The target is an HPt domain-containing protein from Aliivibrio.

Target sequence: MINISILEEMFDGDKDILRQLFELYLEEHSTLSDTINEQYKNNKLPELFRTFHTLYGALSNLCEEDILPLIKAIEANAKNHETPPQHSIDSVIAELAKIKQQMTDYLND

Starting minibinder sequence: SKILRIAKKYARRFGDELAKRVIEKFEEGSSYEEIIEFIEEEAGDDDNVFYKVIVRLLRQALQ

The two are predicted to dock like this:
């Protein structure tokens, strides 16, 4: 999950800036879970590496606190031409849904 | 400026080298146009939404 309290402090409590951040994230990553599933099912390890490399940076910058080590492990698997475990992929997809819900709840507040 | 304060907090939190260089551009007196160009060159096709927000804020300030 992302730490909204830290993000609010970082942006001087400016809720409009934080809403813009979440809107841009949601637009940019609207098909992310579908992309991950397609890459994984088709064993596209170079693409999976690039997707997870980018995802690690995006979530780190949103003060994500729970799934970053697993994302790094999947990135390392793909970089080394190793298929990540299915349960690791499933865990990331589940956490992405929770993060999307955090942002959606913030935008509707 | 609020944009400078945000860049400083981000650089402190993440140790981000690009944010440190953005701060230097502000402190040197670079124009907002110059800072936007710098960020867009250095971020490239990075999907870091933080820098997309910073560029948006700078463009708004130019209006």
């Amino acid at each position: 999950m992302i730490n909204i309290s830290i993000l609010e402090e970082m942006f001087d409590g400016d809720k409009d800036i934080l809403r813009q951040l979440f809107e841009l994230y949601l637009e940019e990553h609207s098909t992310l879970s579908d992309t991950i599933n397609e890459q994984y099912k088709n064993n596209k390890l170079p693409e999976l590496f690039r997707t997870f490399h980018t995802l690690y940076g995006a979530l780190s910058n949103l003060c994500e606190e729970d799934i970053l080590p697993l994302i790094k492990a999947i990135e390392a698997n793909a970089k080394n031409h190793e298929t990540p475990p299915q349960h690791s992929i499933d865990s990331v997809i589940a956490e992405l849904a929770k993060i999307k819900q955090q942002m959606t709840d913030y935008l509707n507040d | 400026s609020k944009i400078l304060r945000i860049a400083k907090k981000y650089a402190r939190r993440f140790g981000d080298e690009l944010a440190k260089r953005v701060i230097e551009k502000f402190e040197e007196g670079s124009s907002y146009e110059e800072i936007i160009e710098f960020i867009e060159e250095e971020a490239g096709d990075d999907d870091n939404v933080f820098y997309k927000v910073i560029v948006r804020l700078l463009r708004q300030a130019l209006q």

All structures and effects described here are computed predictions, and none has been confirmed by experiment.

## Variant 1

The binder mutations K9R, Y10F, R12E and F14H, all in helix 1, are together predicted to be harmless, and the starting design remains the parent. R9 keeps lysine's contacts with target M10, D12 and the E9 backbone, but loses the salt bridge to E9. F10 still lies against target M10 and N61, though without the hydroxyl to hydrogen bond to N61. H14 retains target N61 while giving up M10 and S60, and binder position 12 stays out of contact.

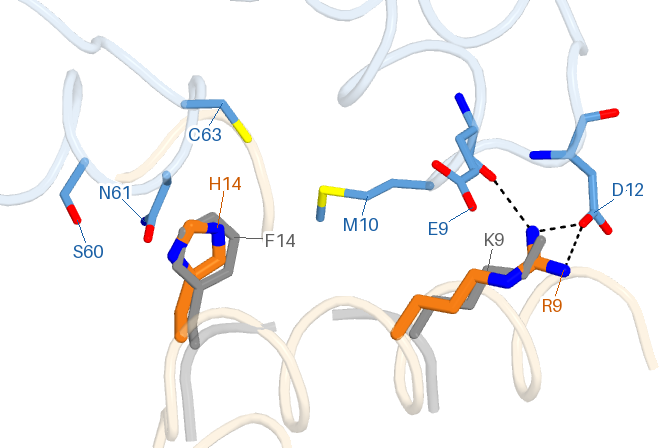
K9R and F14H near target E9, M10, D12, S60 and N61, with old side chains in gray, new ones in orange and target residues in blue. Throughout, dashed lines are the polar contacts of just the one model drawn; the discussion ignores those that don't recur across predictions.

## Variant 2

K9R with V49W is predicted to boost binding, and this variant becomes the parent. R9 behaves as before. In helix 4, V49 touches target L21, L24 and Y25, whereas the larger tryptophan keeps L21 and trades the others for F11, N61 and L62. Reaching this mostly hydrophobic surface is a plausible source of the gain, although neither mutation is tested alone.

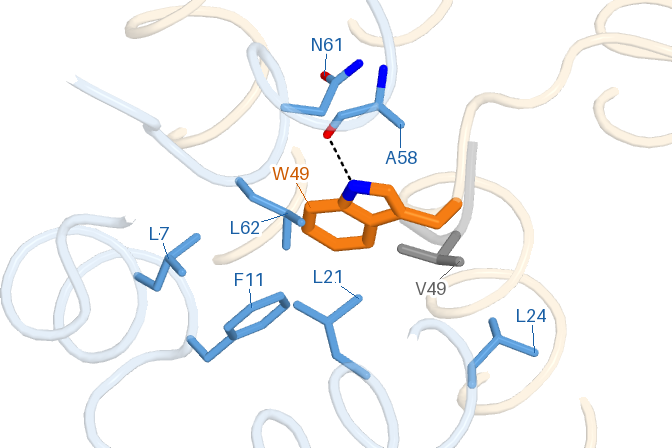
V49W among target F11, L21, L24, N61 and L62.

## Variant 3

Y10H with V53L leaves predicted binding about the same, so neither is kept. In helix 4, V53 contacts only target L21, while leucine also reaches F11, I17, Q20 and L24. Binder R56 adds a salt bridge to target E23. Meanwhile, H10 only grazes target N61, losing tyrosine's hydrogen bond there and its packing against M10. These gains and losses may offset each other.

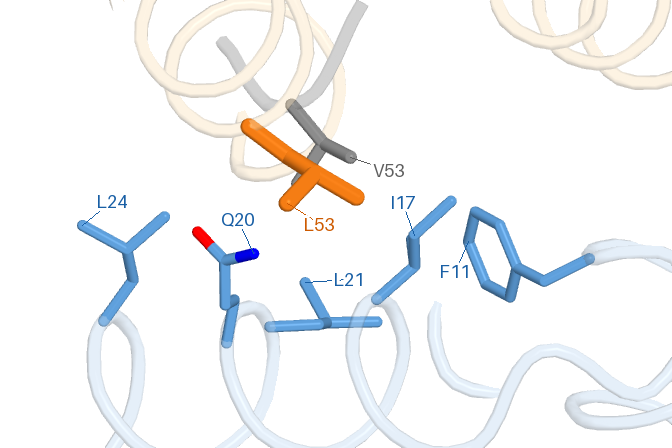
V53L beside target F11, I17, Q20, L21 and L24.

## Variant 4

F50R and L57I, both in helix 4, bring a large predicted loss and are dropped. In the parent, F50 rests against target F11, and L57 against target I17. The variant cannot be placed reliably on the target, so its contacts are unknown. A charge on this hydrophobic face is a likely problem, but the β-branched isoleucine could also contribute.

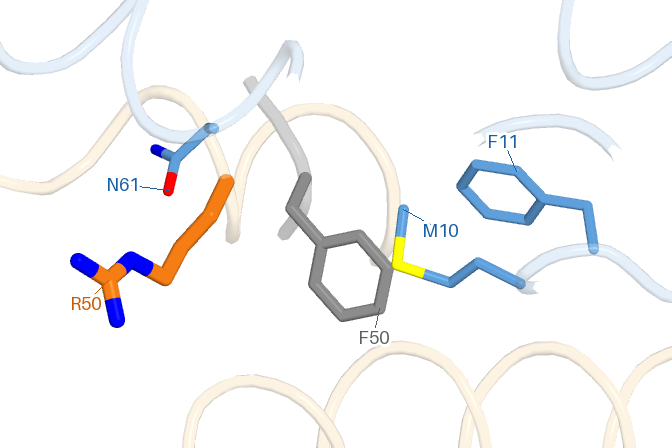
F50R with target M10, F11 and N61.

## Variant 5

Predicted binding is weaker with R56K and L57F, and the parent stands. R56 only brushes target Q20 and L24, whereas lysine hydrogen bonds to Q20. F57 lies against target I17 just as leucine does, and binder R13 picks up target C63. These contacts do not explain the loss.

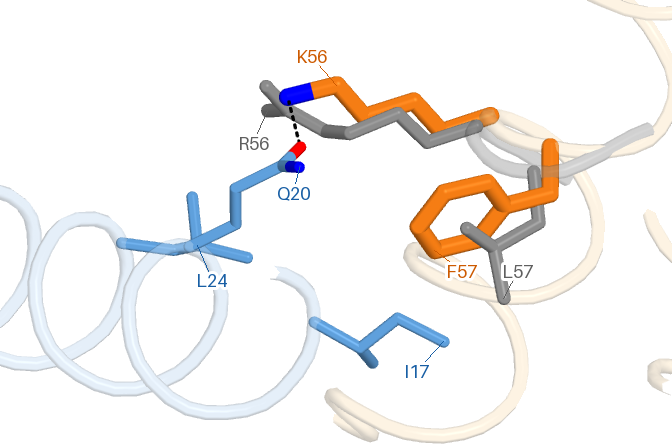
R56K and L57F near target I17, Q20 and L24.

## Variant 6

F14N with R56G is predicted to be harmful and is not carried forward. Its position on the target is uncertain, so any explanation rests on the parent. There, F14 covers target M10, S60 and N61, which a small polar asparagine would probably do less well. R56 has little contact to lose, but glycine's flexible backbone could destabilize helix 4.

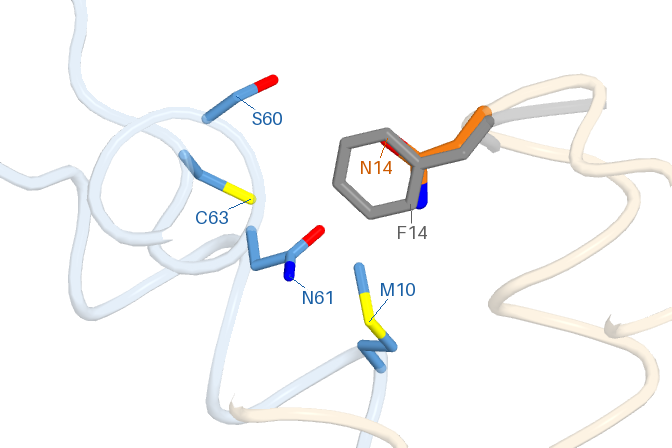
F14N beside target M10, S60, N61 and C63.

## Variant 7

W49L alone gives a predicted gain and makes the new parent. Leucine gives up tryptophan's contacts with target F11, N61 and L62 and returns to the L21, L24 and Y25 patch used by the original valine. Elsewhere, binder K2 gains contact with target D12, and binder R13 with target C63. A medium aliphatic side chain appears to fit here better than a bulky ring, despite its shorter reach.

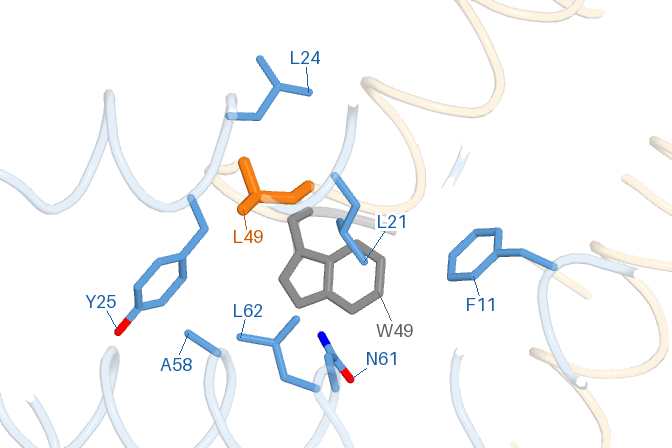
W49L among target F11, L21, L24, Y25, N61 and L62.

## Variant 8

R9M with L49K is predicted to diminish binding sharply, and both are discarded. No dependable model of the complex emerges. Methionine cannot replace R9's salt bridge to target D12, and lysine would bring a charge to the hydrophobic patch of target L21, L24 and Y25. Either change, or both, could account for the result.

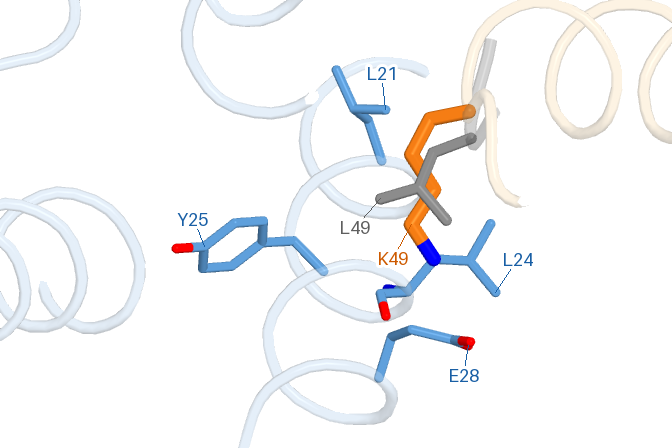
L49K, with the variant overlaid on the parent's pose, near target L21, L24, Y25 and E28.

## Variant 9

Y10H with E40K is predicted to be helpful, and both enter the parent. The contacts offer no clear reason. H10 only skims target M10 and N61 and lacks tyrosine's hydrogen bond to N61, while position 40 in helix 3 has no lasting contact before or after. Swapping a negative charge for a positive one may suit this acidic target at long range, but E40K is not tested alone.

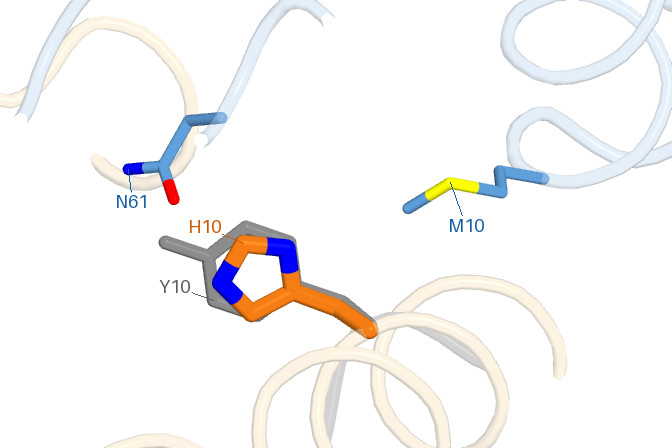
Y10H next to target M10 and N61.

## Variant 10

With R9V and F14Q, predicted binding is much weaker, so the parent stays. V9 touches target M10 and F11 but loses arginine's salt bridge to D12 and hydrogen bond to the E9 backbone. Q14 leaves target M10 and hardly reaches S60 and N61. Other helix 1 contacts shift too, with binder K2 and I6 trading packing against target D12 for I17. This suggests that the helix sits differently once the charged and aromatic anchors are gone.

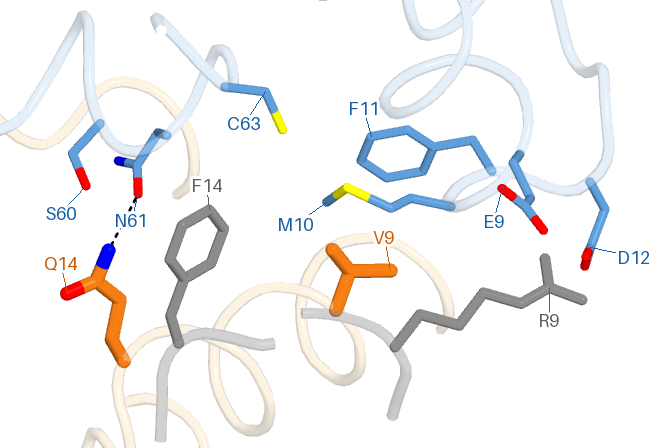
R9V and F14Q near target E9, M10, F11, D12, S60 and N61.

## Variant 11

R5G on its own is a predicted loss and is rejected. It removes a salt bridge from helix 1 to target D12. Binder K2 and I6 also lose contact with that aspartate, and binder L49 with target L21. The charge pair probably helps seat the helix, though glycine may also loosen the helix itself.

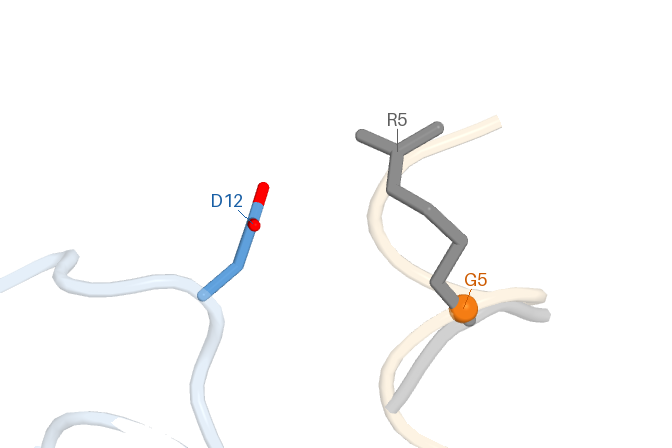
R5G opposite target D12.

## Variant 12

L49V with R56Q is predicted to diminish binding, and neither is retained. Valine touches target L21, L24 and Y25, as leucine does. Q56 exchanges arginine's packing against target L24 for a hydrogen bond to Q20, and binder K52 loses its packing against target E28. As in variant 5, a new hydrogen bond from position 56 accompanies a loss, though here the shorter valine may also fill its site less well.

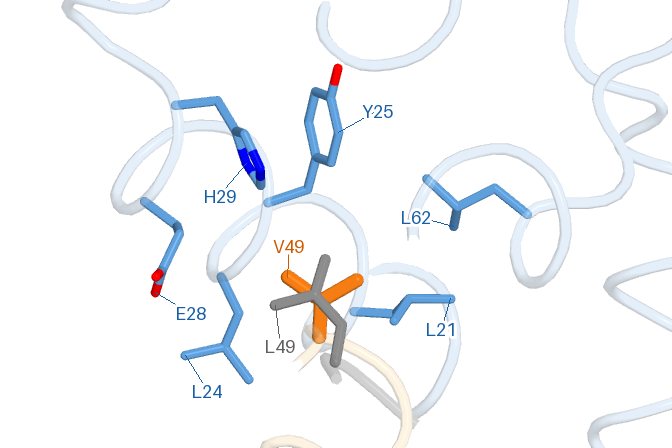
L49V among target L21, L24, Y25 and E28.

## Variant 13

Predicted binding is stronger with V53L and V55I, and both are carried forward. L53 again extends from target L21 to F11, I17, Q20 and L24, while binder position 55 stays off the interface. Fuller hydrophobic packing is a reasonable explanation. However, V53L brings no net gain alongside Y10H in variant 3, so the background or I55 may matter as well.

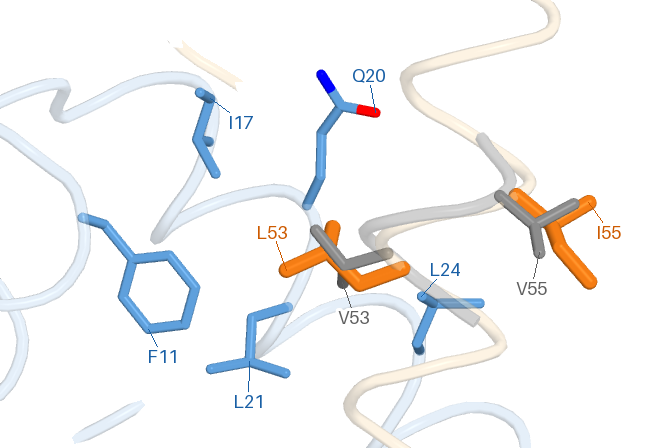
V53L and V55I with target F11, I17, Q20, L21 and L24.

## Variant 14

L49Y alone is predicted to be very harmful, so leucine stays. Tyrosine keeps target L24 and Y25, leaves L21, and reaches E28, H29 and A58, with a hydrogen bond to H29. Binder F50, K2 and R13 lose their packing against target F11, D12 and C63, respectively. Accommodating the ring in this direction seems to disturb the wider interface. Size alone is an unlikely cause, since tryptophan is tolerated in variant 2, where it reaches a different surface.

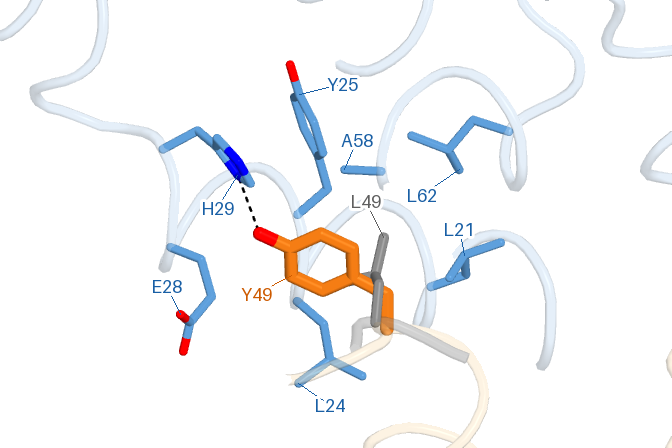
L49Y among target L21, L24, Y25, E28, H29 and A58.

## Variant 15

A7V, I23A, N48S and K52Q together yield a predicted gain and become part of the parent. In helix 4, Q52 replaces lysine's salt bridge to target E28 with a hydrogen bond. In the preceding loop, S48 drops asparagine's faint contact with target N61. Binder positions 7 and 23, in helices 1 and 2, have no stable target contact and may act through the fold. The contacts do not account for the gain, and no single mutation can be credited.

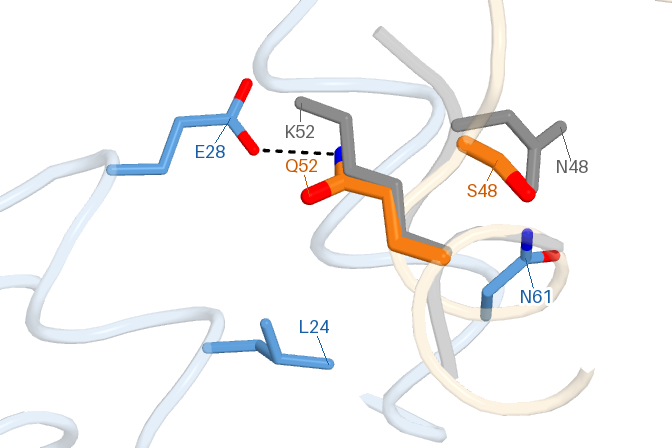
K52Q and N48S near target L24, E28 and N61.

## Variant 16

H10R, S48K, Q52W and Q60F cause a large predicted loss, leaving the parent unchanged. R10 hydrogen bonds to target N61, where histidine simply packs, and K48 gains a glancing contact with target E28. In helix 4, the hydrogen bonds from Q52 to target E28 and from Q60 to target Q20 disappear, and the replacement rings scarcely touch target L24 and Q20. Trading polar partners for poorly packed aromatics may explain the loss, but the mutations are not separated.

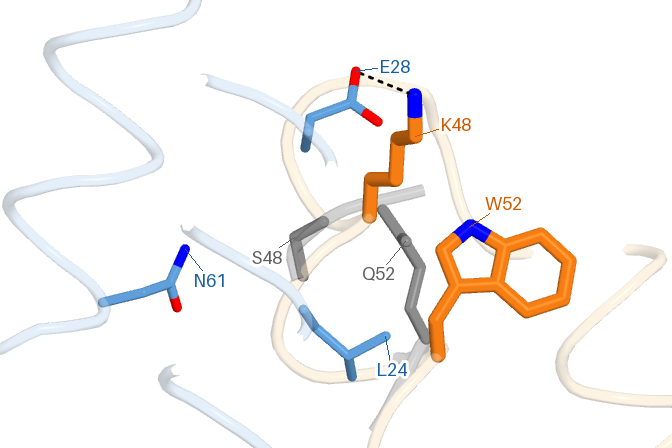
Q52W and S48K near target L24, E28 and N61.

## The resulting design

Variant 15 is the best overall, with predicted binding far stronger than that of the starting design. It carries A7V, K9R, Y10H, I23A, E40K, N48S, V49L, K52Q, V53L and V55I, and its interface is modelled with confidence.

Final sequence: SKILRIVKRHARRFGDELAKRVAEKFEEGSSYEEIIEFIKEEAGDDDSLFYQLIIRLLRQALQ

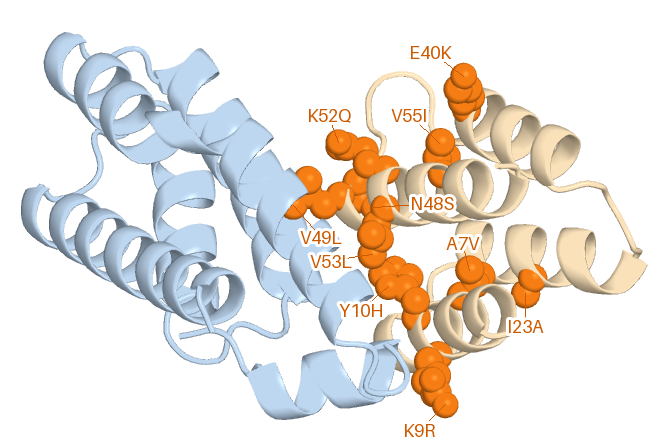
The final complex, with the target in pale blue, the binder in pale orange and side chains that differ from the start as orange spheres.

## What the target wants from a binder

The predictions favor a hydrophobic face on helix 4, where binder L49, F50, L53 and L57 cover target F11, I17, L21, L24 and Y25. The clearest preference is for leucine at 49 over tryptophan or tyrosine. Polar residues line this face, with binder Q52, R56 and Q60 pairing with target E28, E23 and Q20, respectively.

On helix 1, they favor positive side chains: K2 pairs with target D14, and R5 and R9 with target D12, although only R5 is tested alone. Binder R13 and F14 cover target M10, with F14 extending to target S60 and N61. Position 10 accepts tyrosine, phenylalanine or histidine, and position 14 tolerates histidine in combination.

The predictions argue against glycine at binder position 5 and tyrosine at 49. Less certainly, because the mutations come in groups, they disfavor positive charges at 49 or 50, uncharged residues at 9, amides at 14, aromatics at 52 and 60, and replacing R56. An added hydrogen bond is not expected to pay off if it costs packing elsewhere.